Client: How can a minibinder cover a site where hydrophobic side chains lie among charged ones, spread across strands and loops? The target is the alpha subunit of bacterial protocatechuate 3,4-dioxygenase.

Target: MEKKFLQTPSQTVGPYFAYGLTPEQYGYDFKSLVANELISPLHPEAIIVKGRVLDGNGEVIPDAMVELWHKDNEQEGFGRFGTGTLPGNEYLFYALKPQSVDCNAPYFSLIVFMRGQLIHSYTRIYFADEESLNEKDSVLNQIPEDRRNTLIASKTGNVYQFDVHMQGDNETVFFEV

Starting 67-residue binder: GEDDEEVTPYVRYDDNGNVIWALIIIDYIDDDEEYIIATRYIWEFDDDTGELTYSERTYLKEDEIEV

Structure prediction before any mutation:
């Protein structure tokens, strides 16, 4: 099996792992699995990044795998979460908000893997409370103005909501890698 | 987006100050329906060495939540 061994540092167990929870994840050793806690959930500066992966009809996709990544001058972080994990099929991460790099807006990289797809979708999560830096961000400025909002997570308290629209009129902007 | 979101952490400590239990509840309303995400963490430490010996993360259903 030559596909996708480059996706994660953990061993790939096939497409059924993307359904999320197995009995091993509820009460077993987490050392061998990539988790969704990029920082302690109890850290006083932790933020929550959550959302849904939606199809062209606006229906939640329950069998996607979502990866969150960032690197700034202070740290880097990586997390993974299957949308089959929670009853509402949201992905969920605990992280520190990234810092700005080179006067550009802070952002997370988000990678979506869909069941039955041989490729993955890359996007970025920008933050609604970074208006000044978002306005100056070199990547956002290359995107048509009426499409930029698809990359901006809404904020309530320490929770950032970011829904990924895989298709349709509100399709999220995706990038080639 | 979510208009009303609340995050409530509950934490328990052992006599040495270690966190041994946490329950994190994310509570929000979408289209007049309430949604809850509840995650329970358990940590156990060796009494002699202070070393972490067990850890657990569990996503709870609403009827499984105990504070």
């Amino acid at each position: 099996m030559e596909k996708k061994f480059l996706q994660t540092p953990s061993q790939t167990v096939g497409p059924y792992f993307a359904y999320g929870l197995t009995p091993e994840q509820y009460g077993y050793d987490f050392k061998s699995l990539v988790a969704n806690e990029l920082i302690s959930p109890l850290h006083p500066e932790a933020i929550i990044v959550k959302g849904r992966v939606l199809d062209g009809n606006g229906e939640v996709i329950p069998d996607a795998m979502v990866e969150l990544w960032h690197k700034d001058n202070e740290q880097e972080g990586f997390g993974r979460f299957g949308t089959g994990t929670l009853p509402g099929n949201e992905y969920l991460f605990y992280a520190l908000k990234p810092q700005s790099v080179d006067c550009n807006a802070p952002y997370f990289s988000l990678i979506v893997f869909m069941r039955g797809q041989l490729i993955h979708s890359y996007t970025r999560i920008y933050f609604a409370d970074e208006e000044s830096l978002n306005e100056k961000d070199s990547v956002l400025n290359q995107i048509p103005e009426d499409r930029r909002n698809t990359l901006i997570a809404s904020k309530t308290g320490n929770v950032y909501q970011f829904d990924v629209h895989m298709q349709g009129d509100n399709e999220t902007v995706f990038f080639e890698v | 987006g979510e208009d009303d979101e609340e995050v409530t952490p509950y934490v328990r400590y052992d006599d040495n100050g270690n966190v041994i239990w946490a329950l994190i509840i994310i509570d929000y309303i979408d289209d007049d329906e309430e949604y809850i995400i509840a995650t329970r963490y358990i940590w156990e430490f060796d009494d002699d060495t202070g070393e972490l010996t067990y850890s657990e993360r569990t996503y709870l259903k609403e009827d499984e939540i105990e504070v």

Consultant: It has to bury nonpolar surface without stranding polar groups away from water. All structures here are modelled, and every verdict on binding is a prediction drawn from them, not a measurement. Mutations are always in the binder, and each mutant is compared with the parent sequence, the best design so far.

Client: What does A22L+Y41R do?

Consultant: It scores far below the parent sequence, with no reliable placement on the target. In the parent, Ala22 on strand 2 rests against target Leu42, while Tyr41 on strand 3 meets target Pro41 and hydrogen-bonds to Glu37. Crowding or loss of the ring could be responsible.

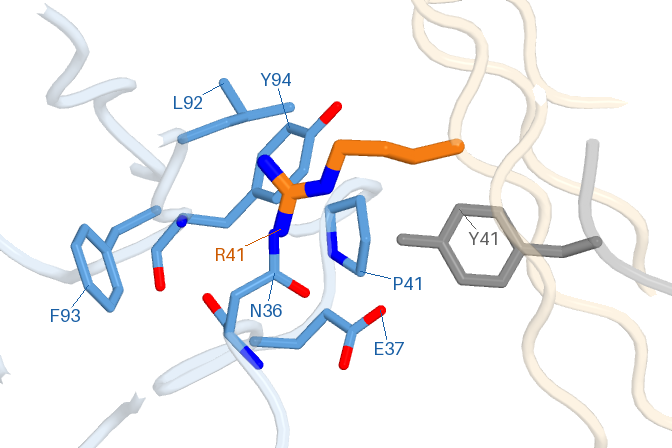
Y41R is overlaid on the parent pose near target Glu37 and Pro41, with the old side chain gray, the new orange and target residues blue. In every panel, a dashed line is a polar contact in that particular model; the description keeps to bonds found in a majority of the models.

Client: And E5L+D30P+Y59Q?

Consultant: Predicted binding is far weaker, and no dependable complex emerges. The binder gives up two salt bridges, Glu5 to target Lys50 and Asp30 to target Arg52, plus the Tyr59 ring against target Phe81, Thr85 and Leu86. Proline may also distort strand 2.

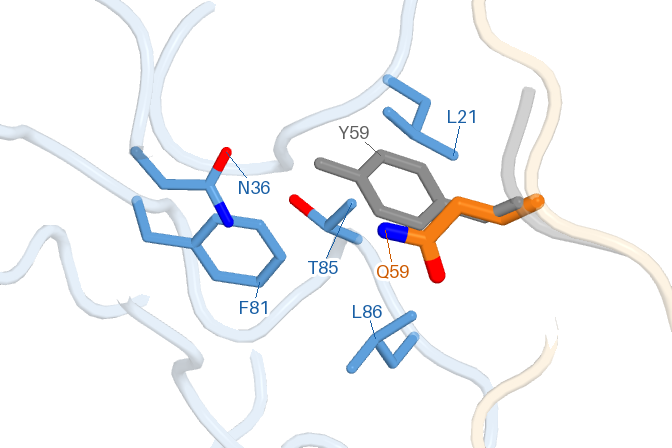
Y59Q is overlaid on the parent pose beside target Phe81, Thr85 and Leu86.

Client: What about E2D+A22I+Y54S?

Consultant: This also scores far below, its position uncertain. Binder Glu2 only grazes the target and Tyr54 has no lasting contact, so suspicion falls on enlarging Ala22 beside target Leu42, though that mutation isn't isolated.

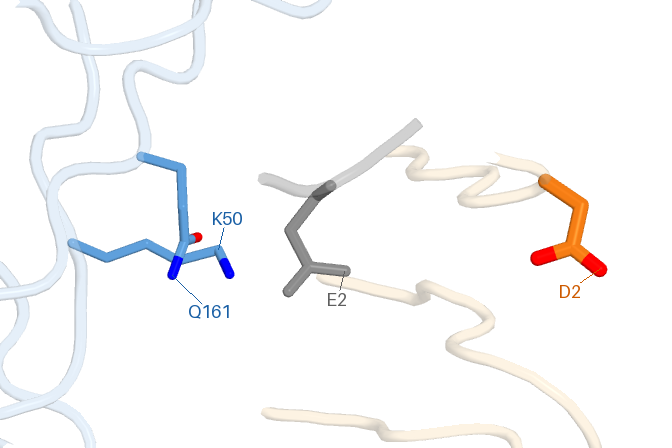
E2D is overlaid on the parent pose near target Lys50 and Gln161.

Client: How does E2K+E5I+R57H fare?

Consultant: Predicted binding is much weaker, without a trustworthy pose. The salt bridges from binder Glu5 to target Lys50 and binder Arg57 to target Glu37 are removed together, which may be too costly.

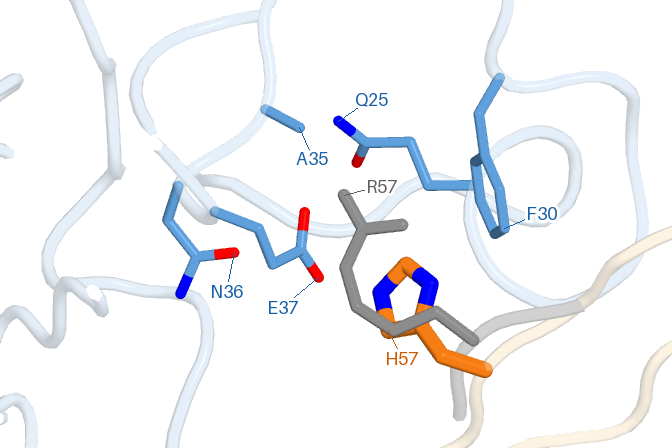
R57H is overlaid on the parent pose beside target Asn36 and Glu37.

Client: And P9K alone?

Consultant: It scores above the parent sequence and replaces it. On binder strand 1, Pro9 merely brushes target Leu42, whereas Lys9 hydrogen-bonds to the backbone of target Pro41. Proline has no hydrogen to donate and fits strands poorly, so both bonding and strand geometry may benefit.

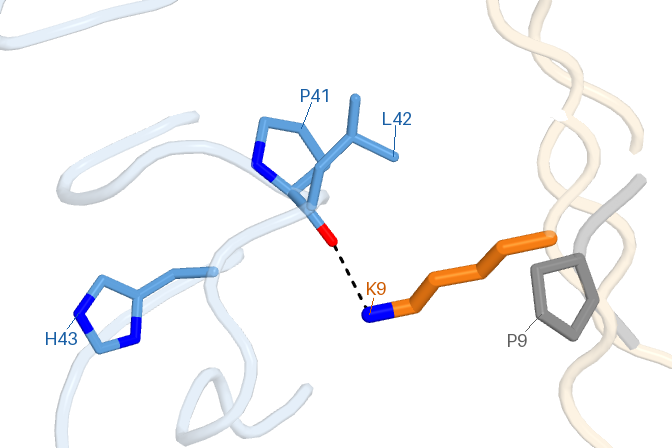
P9K is shown beside target Pro41, Leu42 and His43.

Client: What comes of E5I+Y41W+Y59F?

Consultant: Predicted binding is stronger, and all three carry forward. Binder Ile5 forfeits the salt bridge but still lies against target Thr156 and Val159. Trp41 keeps the hydrogen bond to target Glu37 and the contact with Pro41, and its larger ring also reaches target Tyr94. Phe59, on strand 4, covers the same patch as tyrosine, suggesting that the hydroxyl is dispensable. Binder Arg57 also gains a hydrogen bond to target Asn36. No single mutation earns the credit, but E5I is evidently tolerated in this company.

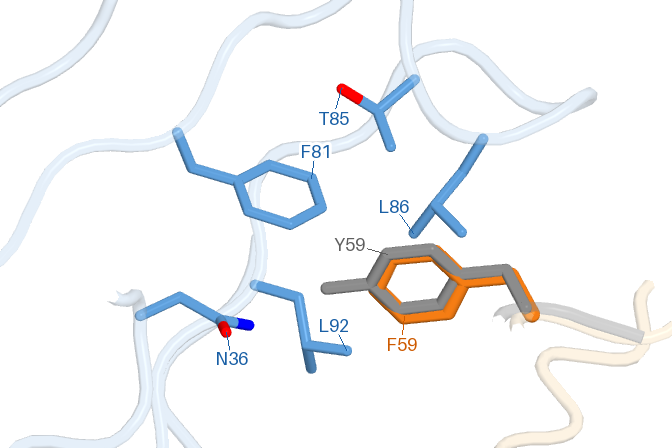
Y59F is shown with target Phe81, Thr85 and Leu86.

Client: Does Y54W change anything?

Consultant: It scores about level, so the parent sequence stays. The binder shifts, but neither ring at this strand 4 position holds a target contact.

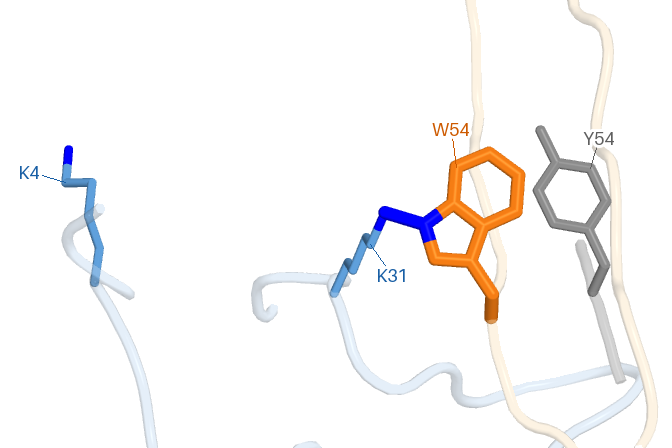
Y54W is shown with target Lys4 and Lys31.

Client: What about I24A+E56K?

Consultant: This mutant scores below the parent sequence. Binder Ile24, on strand 2, fits against target Pro41 and Tyr94, while alanine scarcely reaches Tyr94. Lys56 just skims target Lys31, where glutamate has no regular partner. The pose moves, and binder Phe59 leaves target Thr85. Lost hydrophobic bulk plausibly outweighs the contacts gained elsewhere.

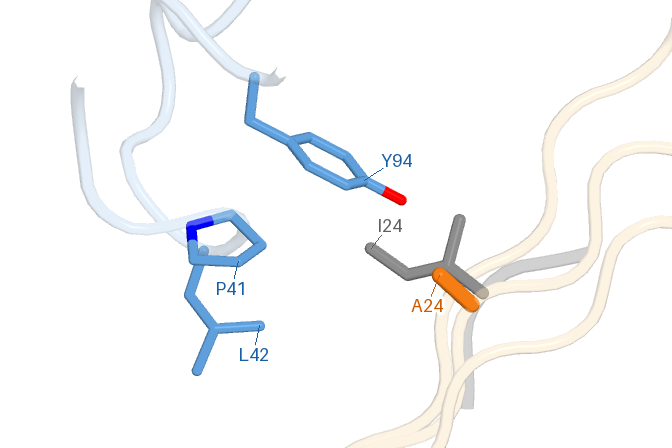
I24A is shown beside target Pro41, Leu42 and Tyr94.

Client: And T53D?

Consultant: Predicted binding is essentially unchanged, and the mutation isn't kept. Despite a shifted pose, neither threonine nor aspartate engages the target consistently from this spot on strand 4.

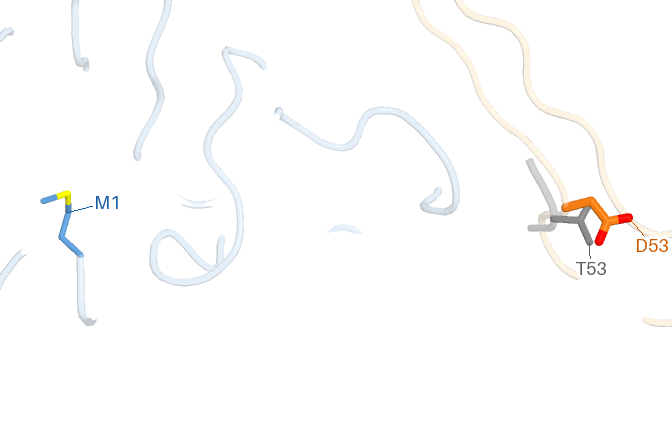
T53D is shown with target Met1.

Client: How about Y54R?

Consultant: It roughly ties with the parent sequence, which stands. The binder moves again, but arginine, like tyrosine, finds no stable partner.

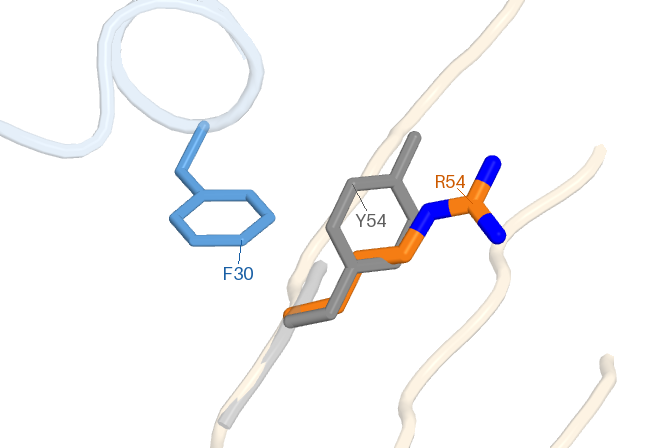
Y54R is shown near target Phe30, with the parent binder overlaid on the new pose.

Client: What happens with K9Y+V19W?

Consultant: Predicted binding is far weaker, with no convincing arrangement of the complex. In the parent, Lys9 bonds to the target's Pro41 backbone and loop residue Val19 nestles against target Leu42. Two bulky rings may break that bond or overfill this corner.

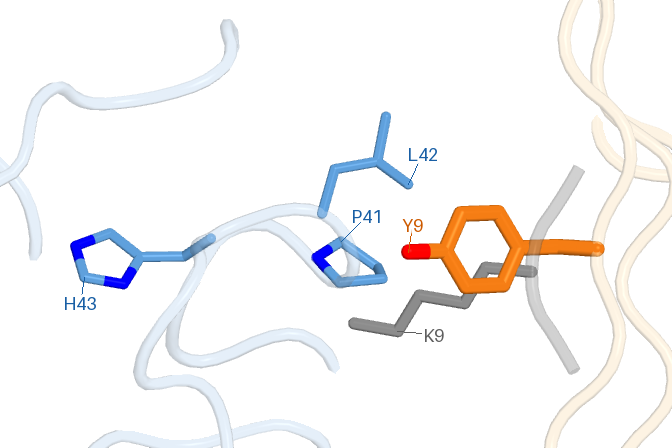
K9Y is overlaid on the parent pose beside target Pro41, Leu42 and His43.

Client: And D3Y+R57K?

Consultant: It scores above, becoming the new parent sequence. Binder loop residue Asp3 hardly reaches target Thr156, but Tyr3 hydrogen-bonds to target Ser154 and lies against it and Gln161. On strand 4, Lys57 preserves arginine's hydrogen bond to target Asn36 and salt bridge to Glu37, and adds packing against Glu37. Elsewhere, binder Tyr35 settles onto target Pro87, Gly88 and Glu90. The broader footprint probably helps, though either mutation could be behind the gain.

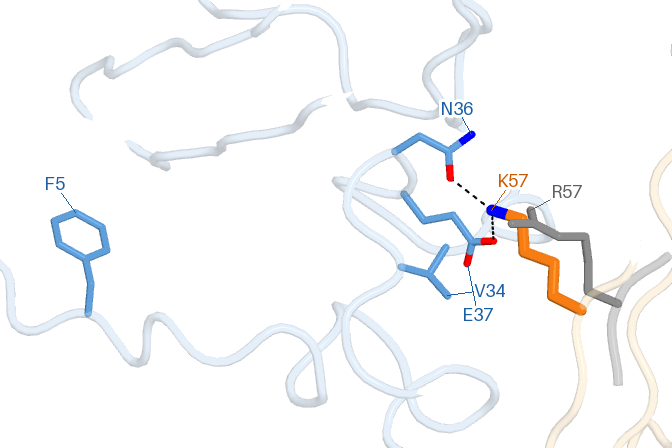
R57K is shown beside target Asn36 and Glu37.

Client: What does Y35V do?

Consultant: It scores far below the parent sequence and cannot be placed with confidence. Binder Tyr35, on strand 3, covers target Pro87, Gly88 and Glu90 and hydrogen-bonds to that glutamate. Valine offers neither a flat ring nor a hydroxyl, so one or both likely matter.

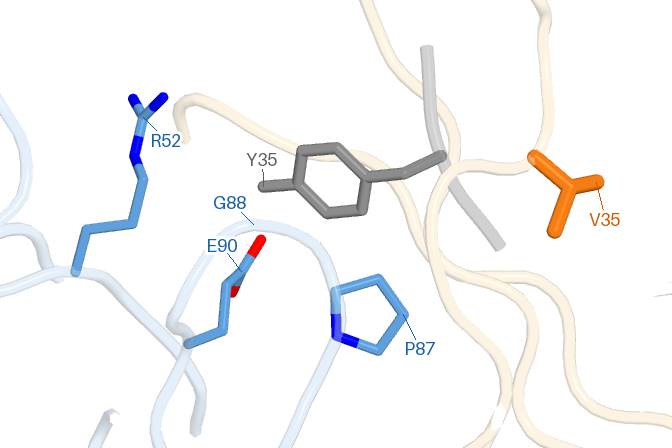
Y35V is overlaid on the parent pose near target Pro87, Gly88 and Glu90.

Client: And I37S?

Consultant: Predicted binding is weaker. Binder Ile37, also on strand 3, spans target Leu86 and Glu90, whereas serine retains only Leu86. Binder Tyr35 also loses target Pro87, and binder Trp43 loses target Leu42, suggesting that isoleucine's nonpolar bulk helps seat the whole strand.

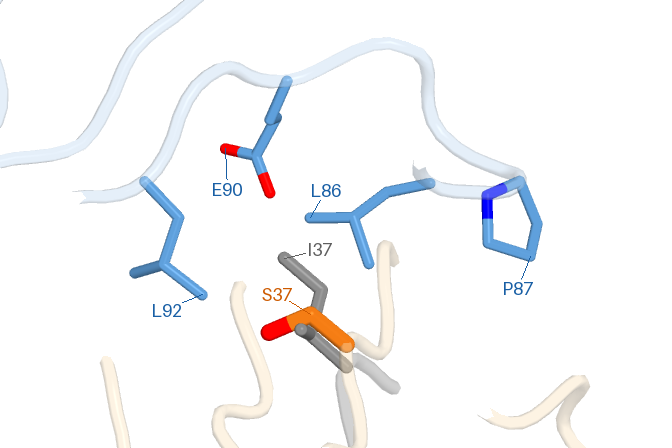
I37S is shown with target Leu86, Pro87 and Glu90.

Client: How does Y3H+V11I compare?

Consultant: It scores below the parent sequence. Binder His3 lacks tyrosine's hydrogen bond to target Ser154 and its contact with Gln161, while Ile11 on strand 1 meets target Leu42 as valine does. Binder Tyr35 and Ile37 lose some packing too. Histidine's shorter reach seems the likelier cause, but V11I may contribute.

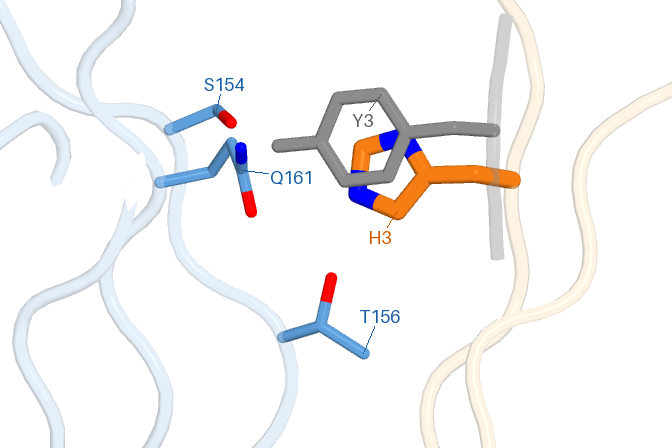
Y3H is shown beside target Ser154, Thr156 and Gln161.

Client: What about I5S+A22I?

Consultant: Predicted binding is weaker here too. Binder Ile5, on strand 1, presses against target Lys50, Thr156 and Val159, but small, polar serine only grazes the latter two. Ile22 keeps alanine's contact with target Leu42, so a larger residue can fit there, although binder Tyr35 slips off target Pro87 and Gly88. Lost burial at position 5 is a reasonable explanation, without clearing A22I.

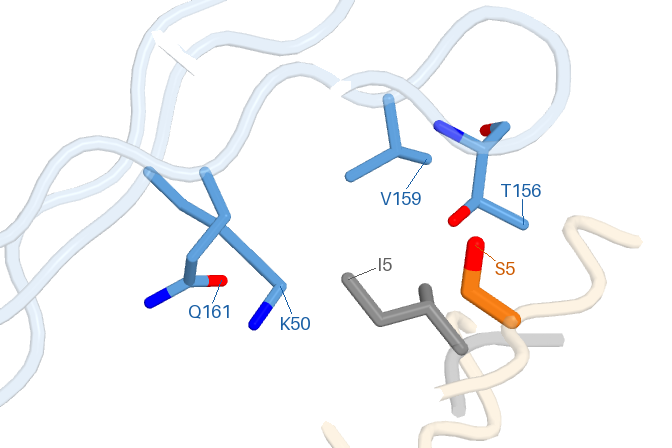
I5S is shown with target Lys50, Thr156 and Val159.

Client: Which design is best overall?

Consultant: The one carrying D3Y+E5I+P9K+Y41W+R57K+Y59F. It scores far above the start, with a confidently modelled interface.

Its sequence: GEYDIEVTKYVRYDDNGNVIWALIIIDYIDDDEEYIIATRWIWEFDDDTGELTYSEKTFLKEDEIEV

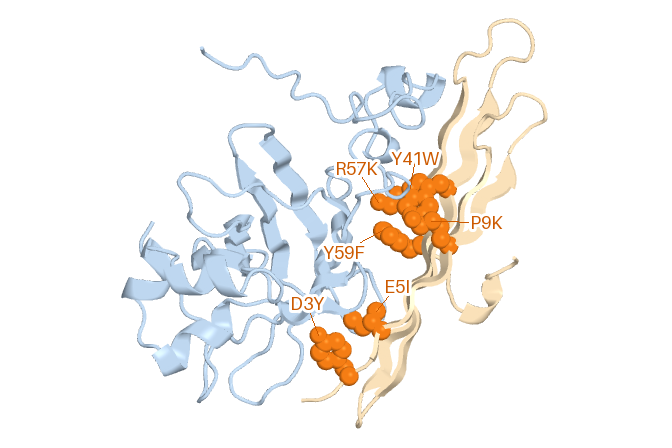
The final complex shows the target in pale blue and the binder in pale orange, with side chains that differ from the start as orange spheres.

Client: So what does this target want from a binder?

Consultant: The predictions favor a hydrophobic sheet face with well-placed polar partners. Aliphatic binder residues cover much of it: Ile5, Val7 and Ile26 over target Ile48, Lys50 and Val159; Val11, Val19 and Ala22 around target Leu42; Ile24 on target Pro41 and Tyr94; and Ile37 on target Leu86.

They also favor aromatics that hydrogen-bond, with binder Tyr3, Tyr35 and Trp41 reaching target Ser154, Glu90 and Glu37 respectively, while a plain ring suffices at binder position 59. Lysine suits binder position 9, and position 57 opposite target Glu37.

The substitutions at binder positions 53 and 54 offer little. The models argue against shrinking binder Tyr35 or Ile37. Less certainly, since those mutations come in combinations, they disfavor trimming Ile5 or Ile24, adding bulk around target Leu42, and removing several salt bridges at once.